# Refining a minibinder against a DUF465 protein

The target is a DUF465 domain-containing protein from Hyphomicrobiales.

Target sequence: MPKVDVLNLELARARQRVKRAEISLNHAKEMLDEECGVGINLTLCSRIRSEKKRVAEARKRLMKIAPTASA

Starting binder sequence: SEMVREVEKEAEEIIAILEKKLKKEKGKGKKGSKKYKKLFSQYQDVKGILAWLRLVADSGDPDDERVLRKLRRQARKILKEIQ

In silico complex, binder last:
């Protein structure tokens, strides 16, 4: 396989992972504006923290593949 | 933070009230009643709030502060309901 084609596929997959992680984080943050039960509110901090880590890890993977394309 | 300590003290006071009420209802043989079940649910909620405060304290994260304020409001609502 040509190295450029493999890199382009890896770049596309890495960008998609960042996008999905960012969407998931935004959904969790939107719950801060909603009226939720005590149980849900107790998990929000842990969930948001976990989602932030997933975004950071996805962005880090993207930076490894294409340092100038991590937008 | 000072707010975390304030809410912790409030939660402990609410738990003490709930423990007394639950013991009284249990002593009357009403452990299966609708009143007992509601008090126990409120007790579990406030116990969860207290546990959360002790694990998350001093995180500095603005999102944690927003959750803390929501939990404080919920605890105060429970206190109002059981007084």
């Amino acid at each position: 396989m040509p190295k450029v084609d493999v890199l382009n596929l890896e770049l596309a997959r890495a960008r998609q992972r960042v996008k999905r992680a960012e969407i998931s984080l935004n959904h969790a943050k939107e719950m801060l504006d909603e009226e939720c039960g005590v149980g849900i509110n107790l998990t929000l901090c842990s969930r948001i923290r976990s989602e932030k880590k997933r975004v950071a890890e996805a962005r880090k993977r993207l930076m490894k593949i294409a340092p100038t394309a991590s937008a | 933070s000072e707010m975390v300590r304030e809410v912790e003290k409030e939660a402990e006071e609410i738990i003490a009230i709930l423990e007394k009420k639950l013991k009284k209802e249990k002593g009357k043989g009403k452990k299966g009643s609708k009143k007992y079940k509601k008090l126990f649910s409120q007790y579990q909620d406030v116990k969860g709030i207290l546990a959360w405060l002790r694990l998350v304290a001093d995180s500095g994260d603005p999102d944690d502060e927003r959750v803390l304020r929501k939990l404080r409001r919920q605890a105060r609502k429970i206190l109002k309901e059981i007084q």

Every structure and binding outcome here is a prediction from a modelled interface, not a measurement.

## Trial 1: Gln74→Val

Gln74→Val, in the binder's third helix, was predicted to diminish binding. Glutamine had hydrogen-bonded to the target's Cys36 backbone and Asn41 while resting against Val38. The variant could not be placed reliably, perhaps because a valine side chain cannot form hydrogen bonds. The starting design remained the incumbent, the best so far.

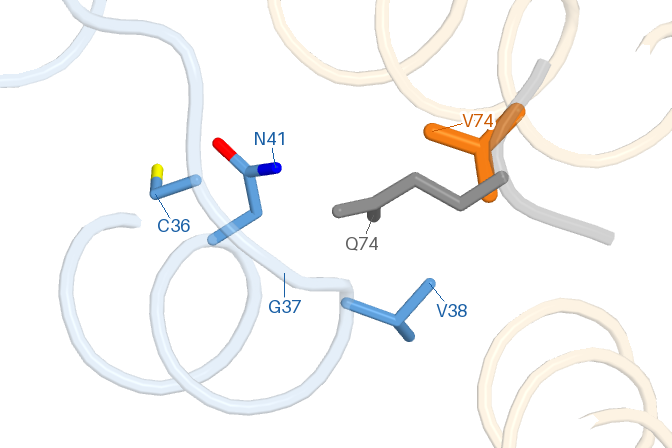
Gln74→Val, with the old side chain gray, the new one orange, and target Cys36, Val38 and Asn41 blue. Dashes in these pictures mark polar contacts in a single prediction; the discussion ignores those that don't recur across predictions.

## Trial 2: Leu50→Phe/Gln74→Asn

With Leu50→Phe/Gln74→Asn, the modelled interaction got stronger. Asparagine, a shorter amide, kept glutamine's contacts, while position 50 in helix 2 had no lasting target contact before or after. Binder Leu71 gained packing against target Asn41, and binder Lys70 lost its hydrogen bond to the target's Leu32 backbone. Neither change could be credited alone, and both entered the new incumbent.

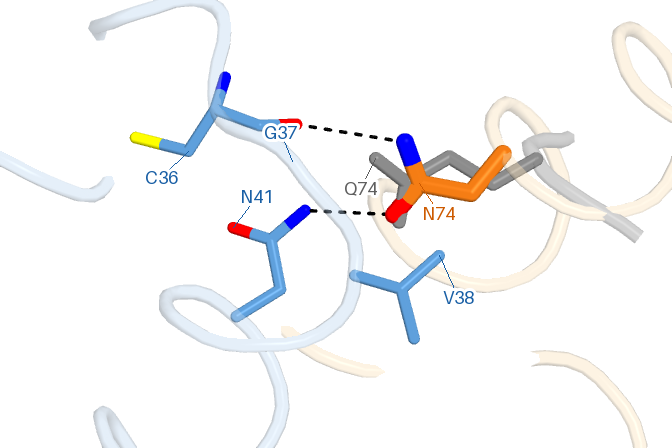
Gln74→Asn beside target Cys36, Val38 and Asn41.

## Trial 3: Asn74→Asp

Asn74→Asp was predicted to be severely damaging. Aspartate still met target Val38 and Asn41 but lost the hydrogen bond to the Cys36 backbone. Binder Asp63 also lost packing against target Leu32 and Ile48, and binder Lys70 lost its bond to Asn41. Like valine, aspartate lacks a side-chain hydrogen-bond donor, suggesting that position 74 needed one. Asparagine stayed.

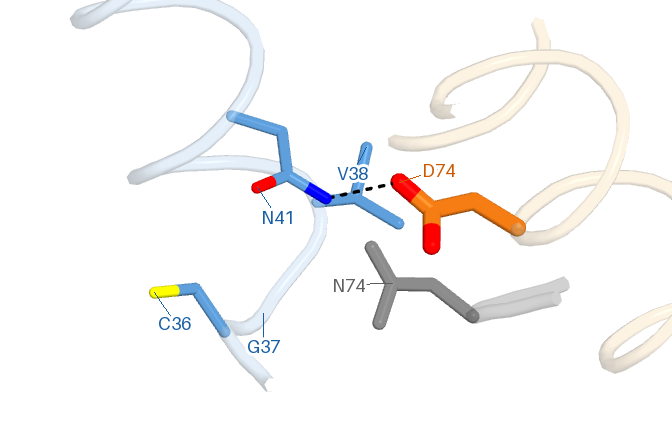
Asn74→Asp with target Cys36, Val38 and Asn41.

## Trial 4: Lys70→Leu

Predicted binding was far weaker after Lys70→Leu in helix 3. Lysine had hydrogen-bonded to target Asn41 and the backbones of Met31 and Glu34. Leucine only packed, against target Leu32, Asp33, Glu34 and Asn41. The binder shifted, its Arg73 gaining a salt bridge to target Glu34 as its Arg66 lost one to Asp33. Packing apparently could not replace lysine's polar tip, and the incumbent stood.

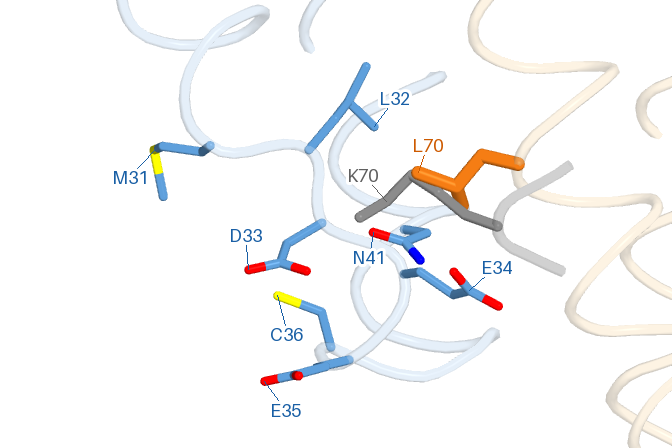
Lys70→Leu among target Met31, Leu32, Asp33, Glu34 and Asn41.

## Trial 5: Asp64→Pro

Asp64→Pro, early in helix 3, was expected to hurt binding greatly. Aspartate had lain against target Cys45 and formed a salt bridge with Arg49. Proline removed that charge and may also have strained the backbone, though no dependable bound arrangement emerged to show this. The change was dropped.

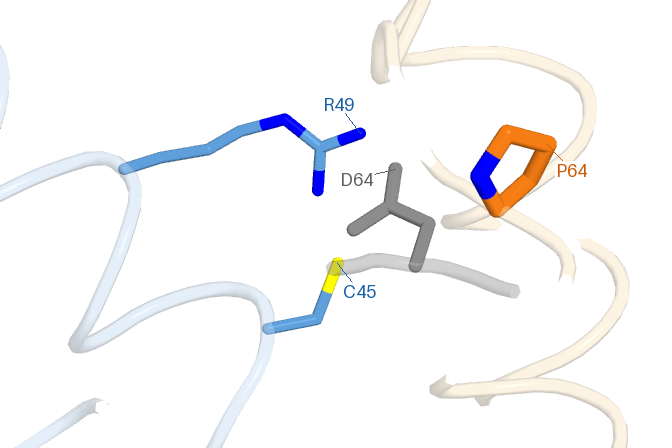
Asp64→Pro laid onto the incumbent's pose, near target Cys45 and Arg49.

## Trial 6: Val4→Thr/Ile14→Ala

The modelled interaction got weaker with Val4→Thr/Ile14→Ala. Neither helix 1 position engaged the target steadily in either design. Even so, binder Asp63 lost packing against target Leu32 and Ile48, and binder Lys70 lost its bond to target Asn41. Reduced hydrophobicity may have altered the binder's own packing. Neither change was kept.

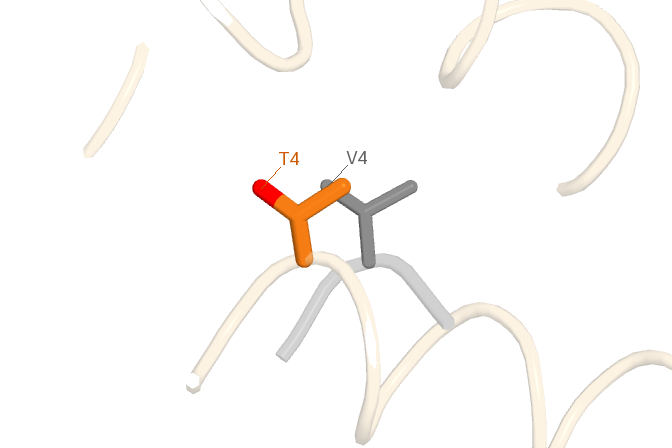
Val4→Thr, with no target residue close enough to draw.

## Trial 7: Asp64→Trp/Leu71→Asp

Asp64→Trp/Leu71→Asp was predicted to diminish binding sharply. The first change removed the acid paired with target Arg49. The second put a charge where leucine, in helix 3, had nestled against target Asn41 and Leu42. Either could explain the result, and the variant's placement was uncertain. Both were discarded.

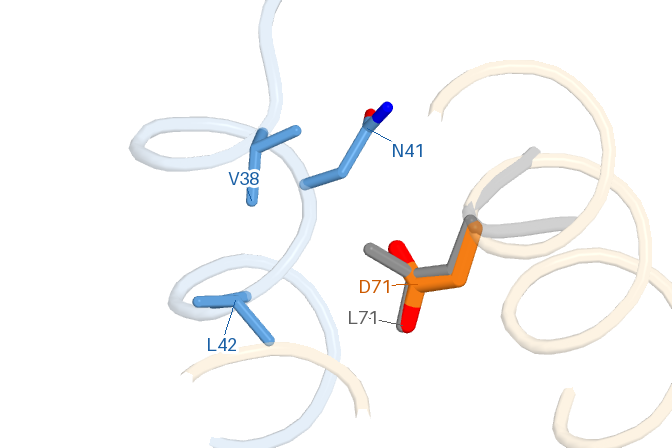
Leu71→Asp overlaid on the incumbent's pose, with target Val38, Asn41 and Leu42.

## Trial 8: Gly48→Ala/Val67→Asn

Gly48→Ala/Val67→Asn was expected to hurt. Position 48 in helix 2 only grazed target Leu42, before and after. In helix 3, asparagine settled against target Leu32 and Cys45, which valine had merely brushed. Binder Val56 and Leu71 gained packing, while binder Asp63 and Arg66 lost some, including their contacts with target Leu32. The gains apparently did not cover the losses, and the incumbent held.

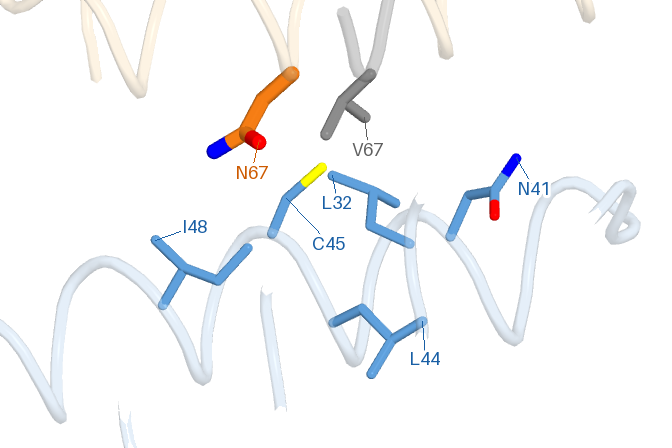
Val67→Asn facing target Leu32, Asn41, Leu44, Cys45 and Ile48.

## Trial 9: Asp63→Thr/Asn74→His

After Asp63→Thr/Asn74→His, predicted binding was much weaker. Binder Asp63, in helix 3, had formed salt bridges with target Lys29 and Lys52, which neutral threonine cannot do. Histidine put a ring where an amide had bonded to target Cys36 and Asn41. No trustworthy pose emerged, and the two effects could not be separated. Neither change went forward.

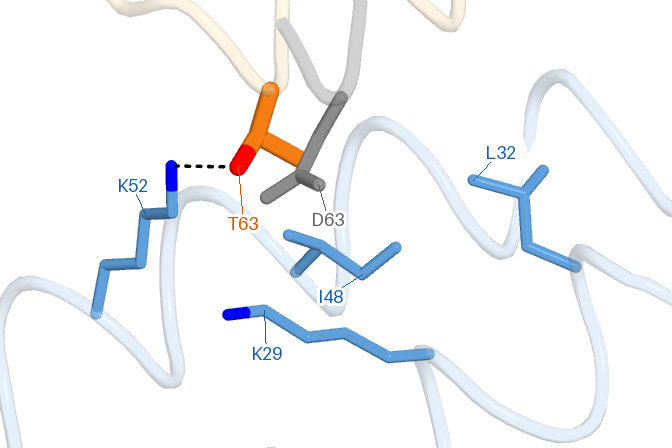
Asp63→Thr with target Lys29, Leu32, Ile48 and Lys52.

## Trial 10: Arg66→Ser

Arg66→Ser in helix 3 was predicted to be highly damaging. Arginine had leaned on target Leu32 and paired with Asp33. Serine has neither the reach nor the charge for that role, which may be why the variant found no convincing position on the target. Arginine was retained.

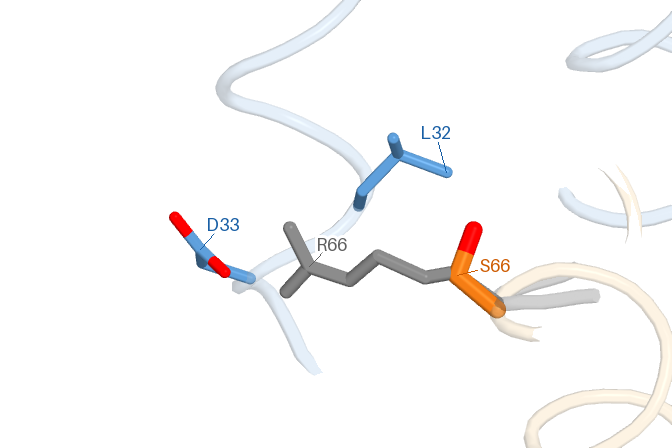
Arg66→Ser laid onto the incumbent's pose, beside target Leu32 and Asp33.

## Trial 11: Val56→Trp/Asp64→Pro

Val56→Trp/Asp64→Pro made the modelled interaction far weaker. Valine in helix 2 had only skimmed target Arg49, the salt-bridge partner of binder Asp64. The bound arrangement was again unreliable. Proline alone had already done similar harm, so this trial said little about tryptophan except that it offered no rescue. The incumbent was unchanged.

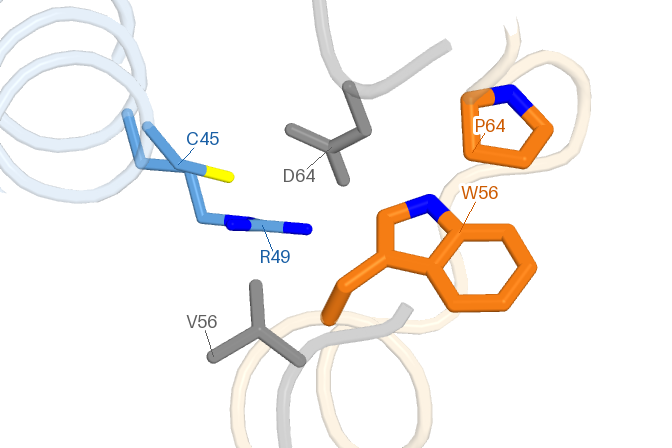
Val56→Trp/Asp64→Pro superimposed on the incumbent's pose, with target Cys45 and Arg49.

## Trial 12: Leu71→Arg

Leu71→Arg was expected to hurt binding badly. Leucine had fitted against target Asn41 and Leu42, whereas the arginine variant could not be positioned with confidence. A charge probably suited this partly hydrophobic patch poorly, a reading consistent with the aspartate in trial 7. Leucine stayed.

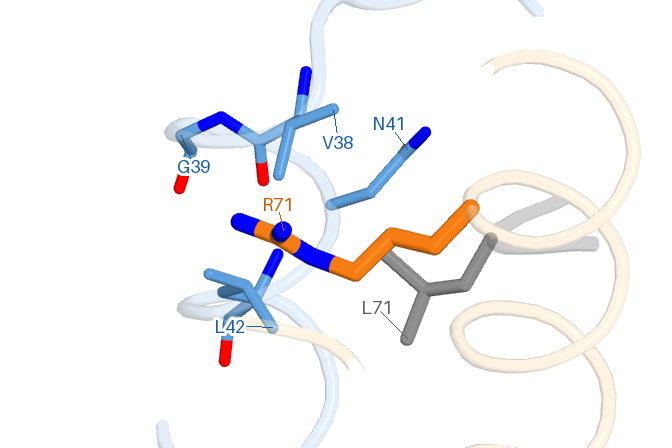
Leu71→Arg overlaid on the incumbent's pose, near target Val38, Asn41 and Leu42.

## Trial 13: Val67→Gly

Val67→Gly was predicted to boost binding. Valine had lightly touched target Leu32, Asn41, Leu44 and Cys45, and glycine brushed only Leu32 and Cys45. Binder Trp52 gained packing against target Ser46 and Arg49, although binder Asp63 lost contact with target Leu32 and binder Lys70 lost its bonds to target Glu34 and Asn41. Glycine usually destabilizes helices, but the room it left may have let the surfaces fit better. This variant became the incumbent.

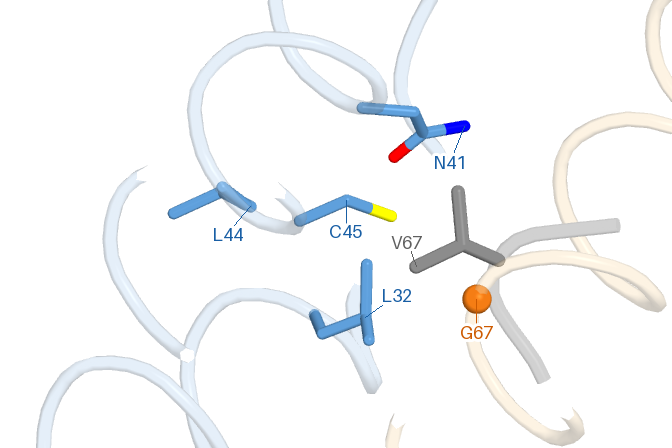
Val67→Gly opposite target Leu32, Asn41, Leu44 and Cys45.

## Trial 14: Ala57→Val

Predicted binding was weaker with Ala57→Val in helix 2. Neither residue made a persistent target contact, but binder Trp52 lost its new packing against target Ser46 and Arg49. The branched side chain may have nudged the helix that carries Trp52. Alanine was kept.

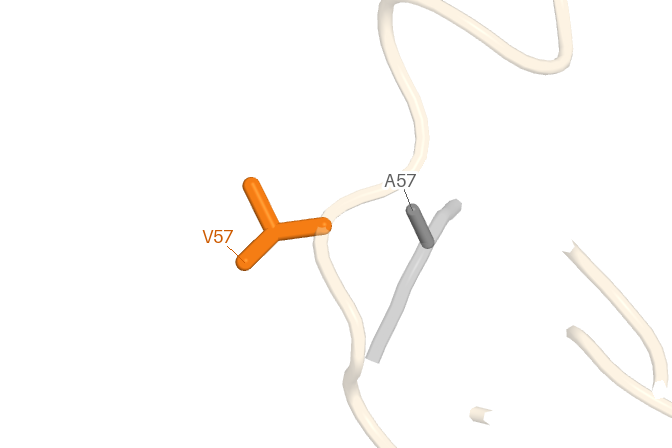
Ala57→Val, with no target residue near enough to show.

## Trial 15: Ala11→Leu

Ala11→Leu in helix 1 was predicted to be advantageous. Position 11 had no consistent target contact with either side chain. Binder Asp64 gained packing against target Arg49, binder Lys70 regained its bond to the target's Leu32 backbone, and binder Asp63 lost packing against target Lys29. Leucine may have filled space within the binder, but the contacts did not establish a cause. The change joined the incumbent.

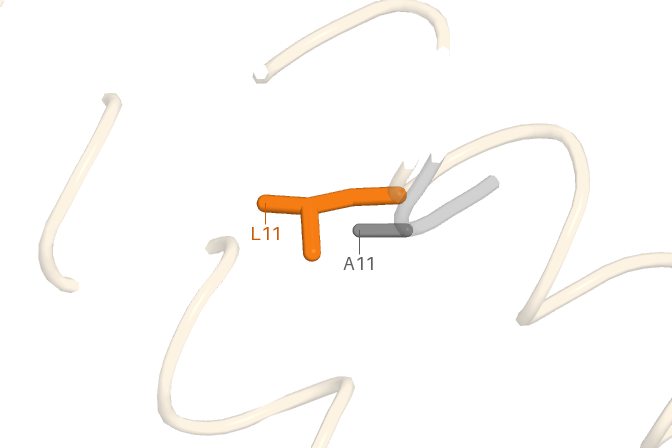
Ala11→Leu, with no target residue within drawing distance.

## Trial 16: Lys70→Asn

With Lys70→Asn, the modelled interaction got weaker. Asparagine kept the hydrogen bond to the target's Leu32 backbone but lost lysine's packing against Leu32 and Asp33, while binder Asp63 and Arg66 gained some packing. Taken with trial 4, this suggested that the site favored both a long carbon chain and a polar tip. Lysine remained.

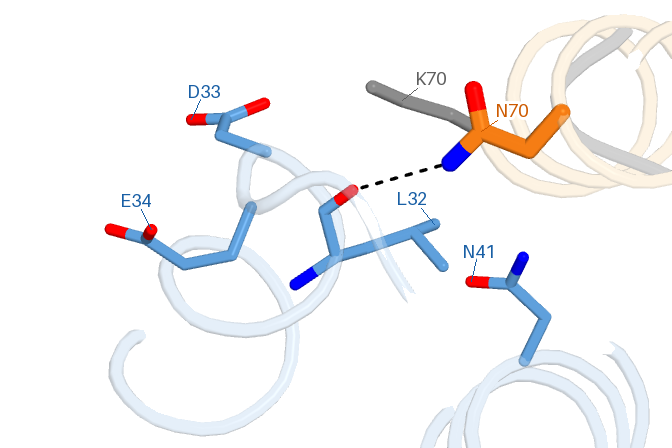
Lys70→Asn beside target Leu32, Asp33, Glu34 and Asn41.

## The resulting design

The overall best design came from trial 15 and carried Ala11→Leu/Leu50→Phe/Val67→Gly/Gln74→Asn. Its predicted binding was far stronger than the starting design's, and its interface was modelled with confidence.

Final binder sequence: SEMVREVEKELEEIIAILEKKLKKEKGKGKKGSKKYKKLFSQYQDVKGIFAWLRLVADSGDPDDERGLRKLRRNARKILKEIQ

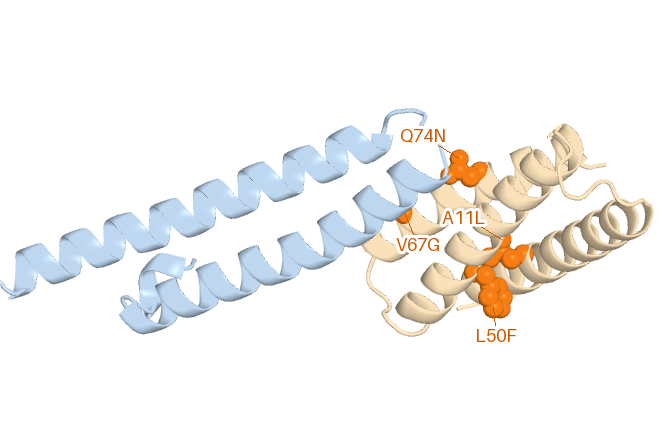
The whole final complex, with the target pale blue, the binder pale orange, and side chains that differ from the start as orange spheres.

## What this target wants from a binder

The predictions favor complementary charges in and just before helix 3. Binder Asp61 pairs with target Lys52, Asp63 with target Lys29 and Lys52, Asp64 with target Arg49, and Arg66 with target Asp33. They also favor hydrogen-bond donors that reach the target's backbone: lysine at 70 for Leu32, and an amide at 74 for Cys36.

Hydrophobic side chains complete the modelled interface. Binder Leu71 covers target Asn41 and Leu42, while Trp52 spans target Leu42, Cys45, Ser46 and Arg49. Binder Ile49, along with Asp45, meets target Val38. Positions 45, 49, 52 and 61 were never varied, so their roles rest on contacts alone. Glycine is favored at 67, and away from the interface, leucine at 11 and alanine at 57. Phe50 was never tested on its own.

The predictions argue against proline at 64, a short neutral residue at 66, a shorter or purely hydrophobic side chain at 70, a charge at 71, and losing the amide at 74.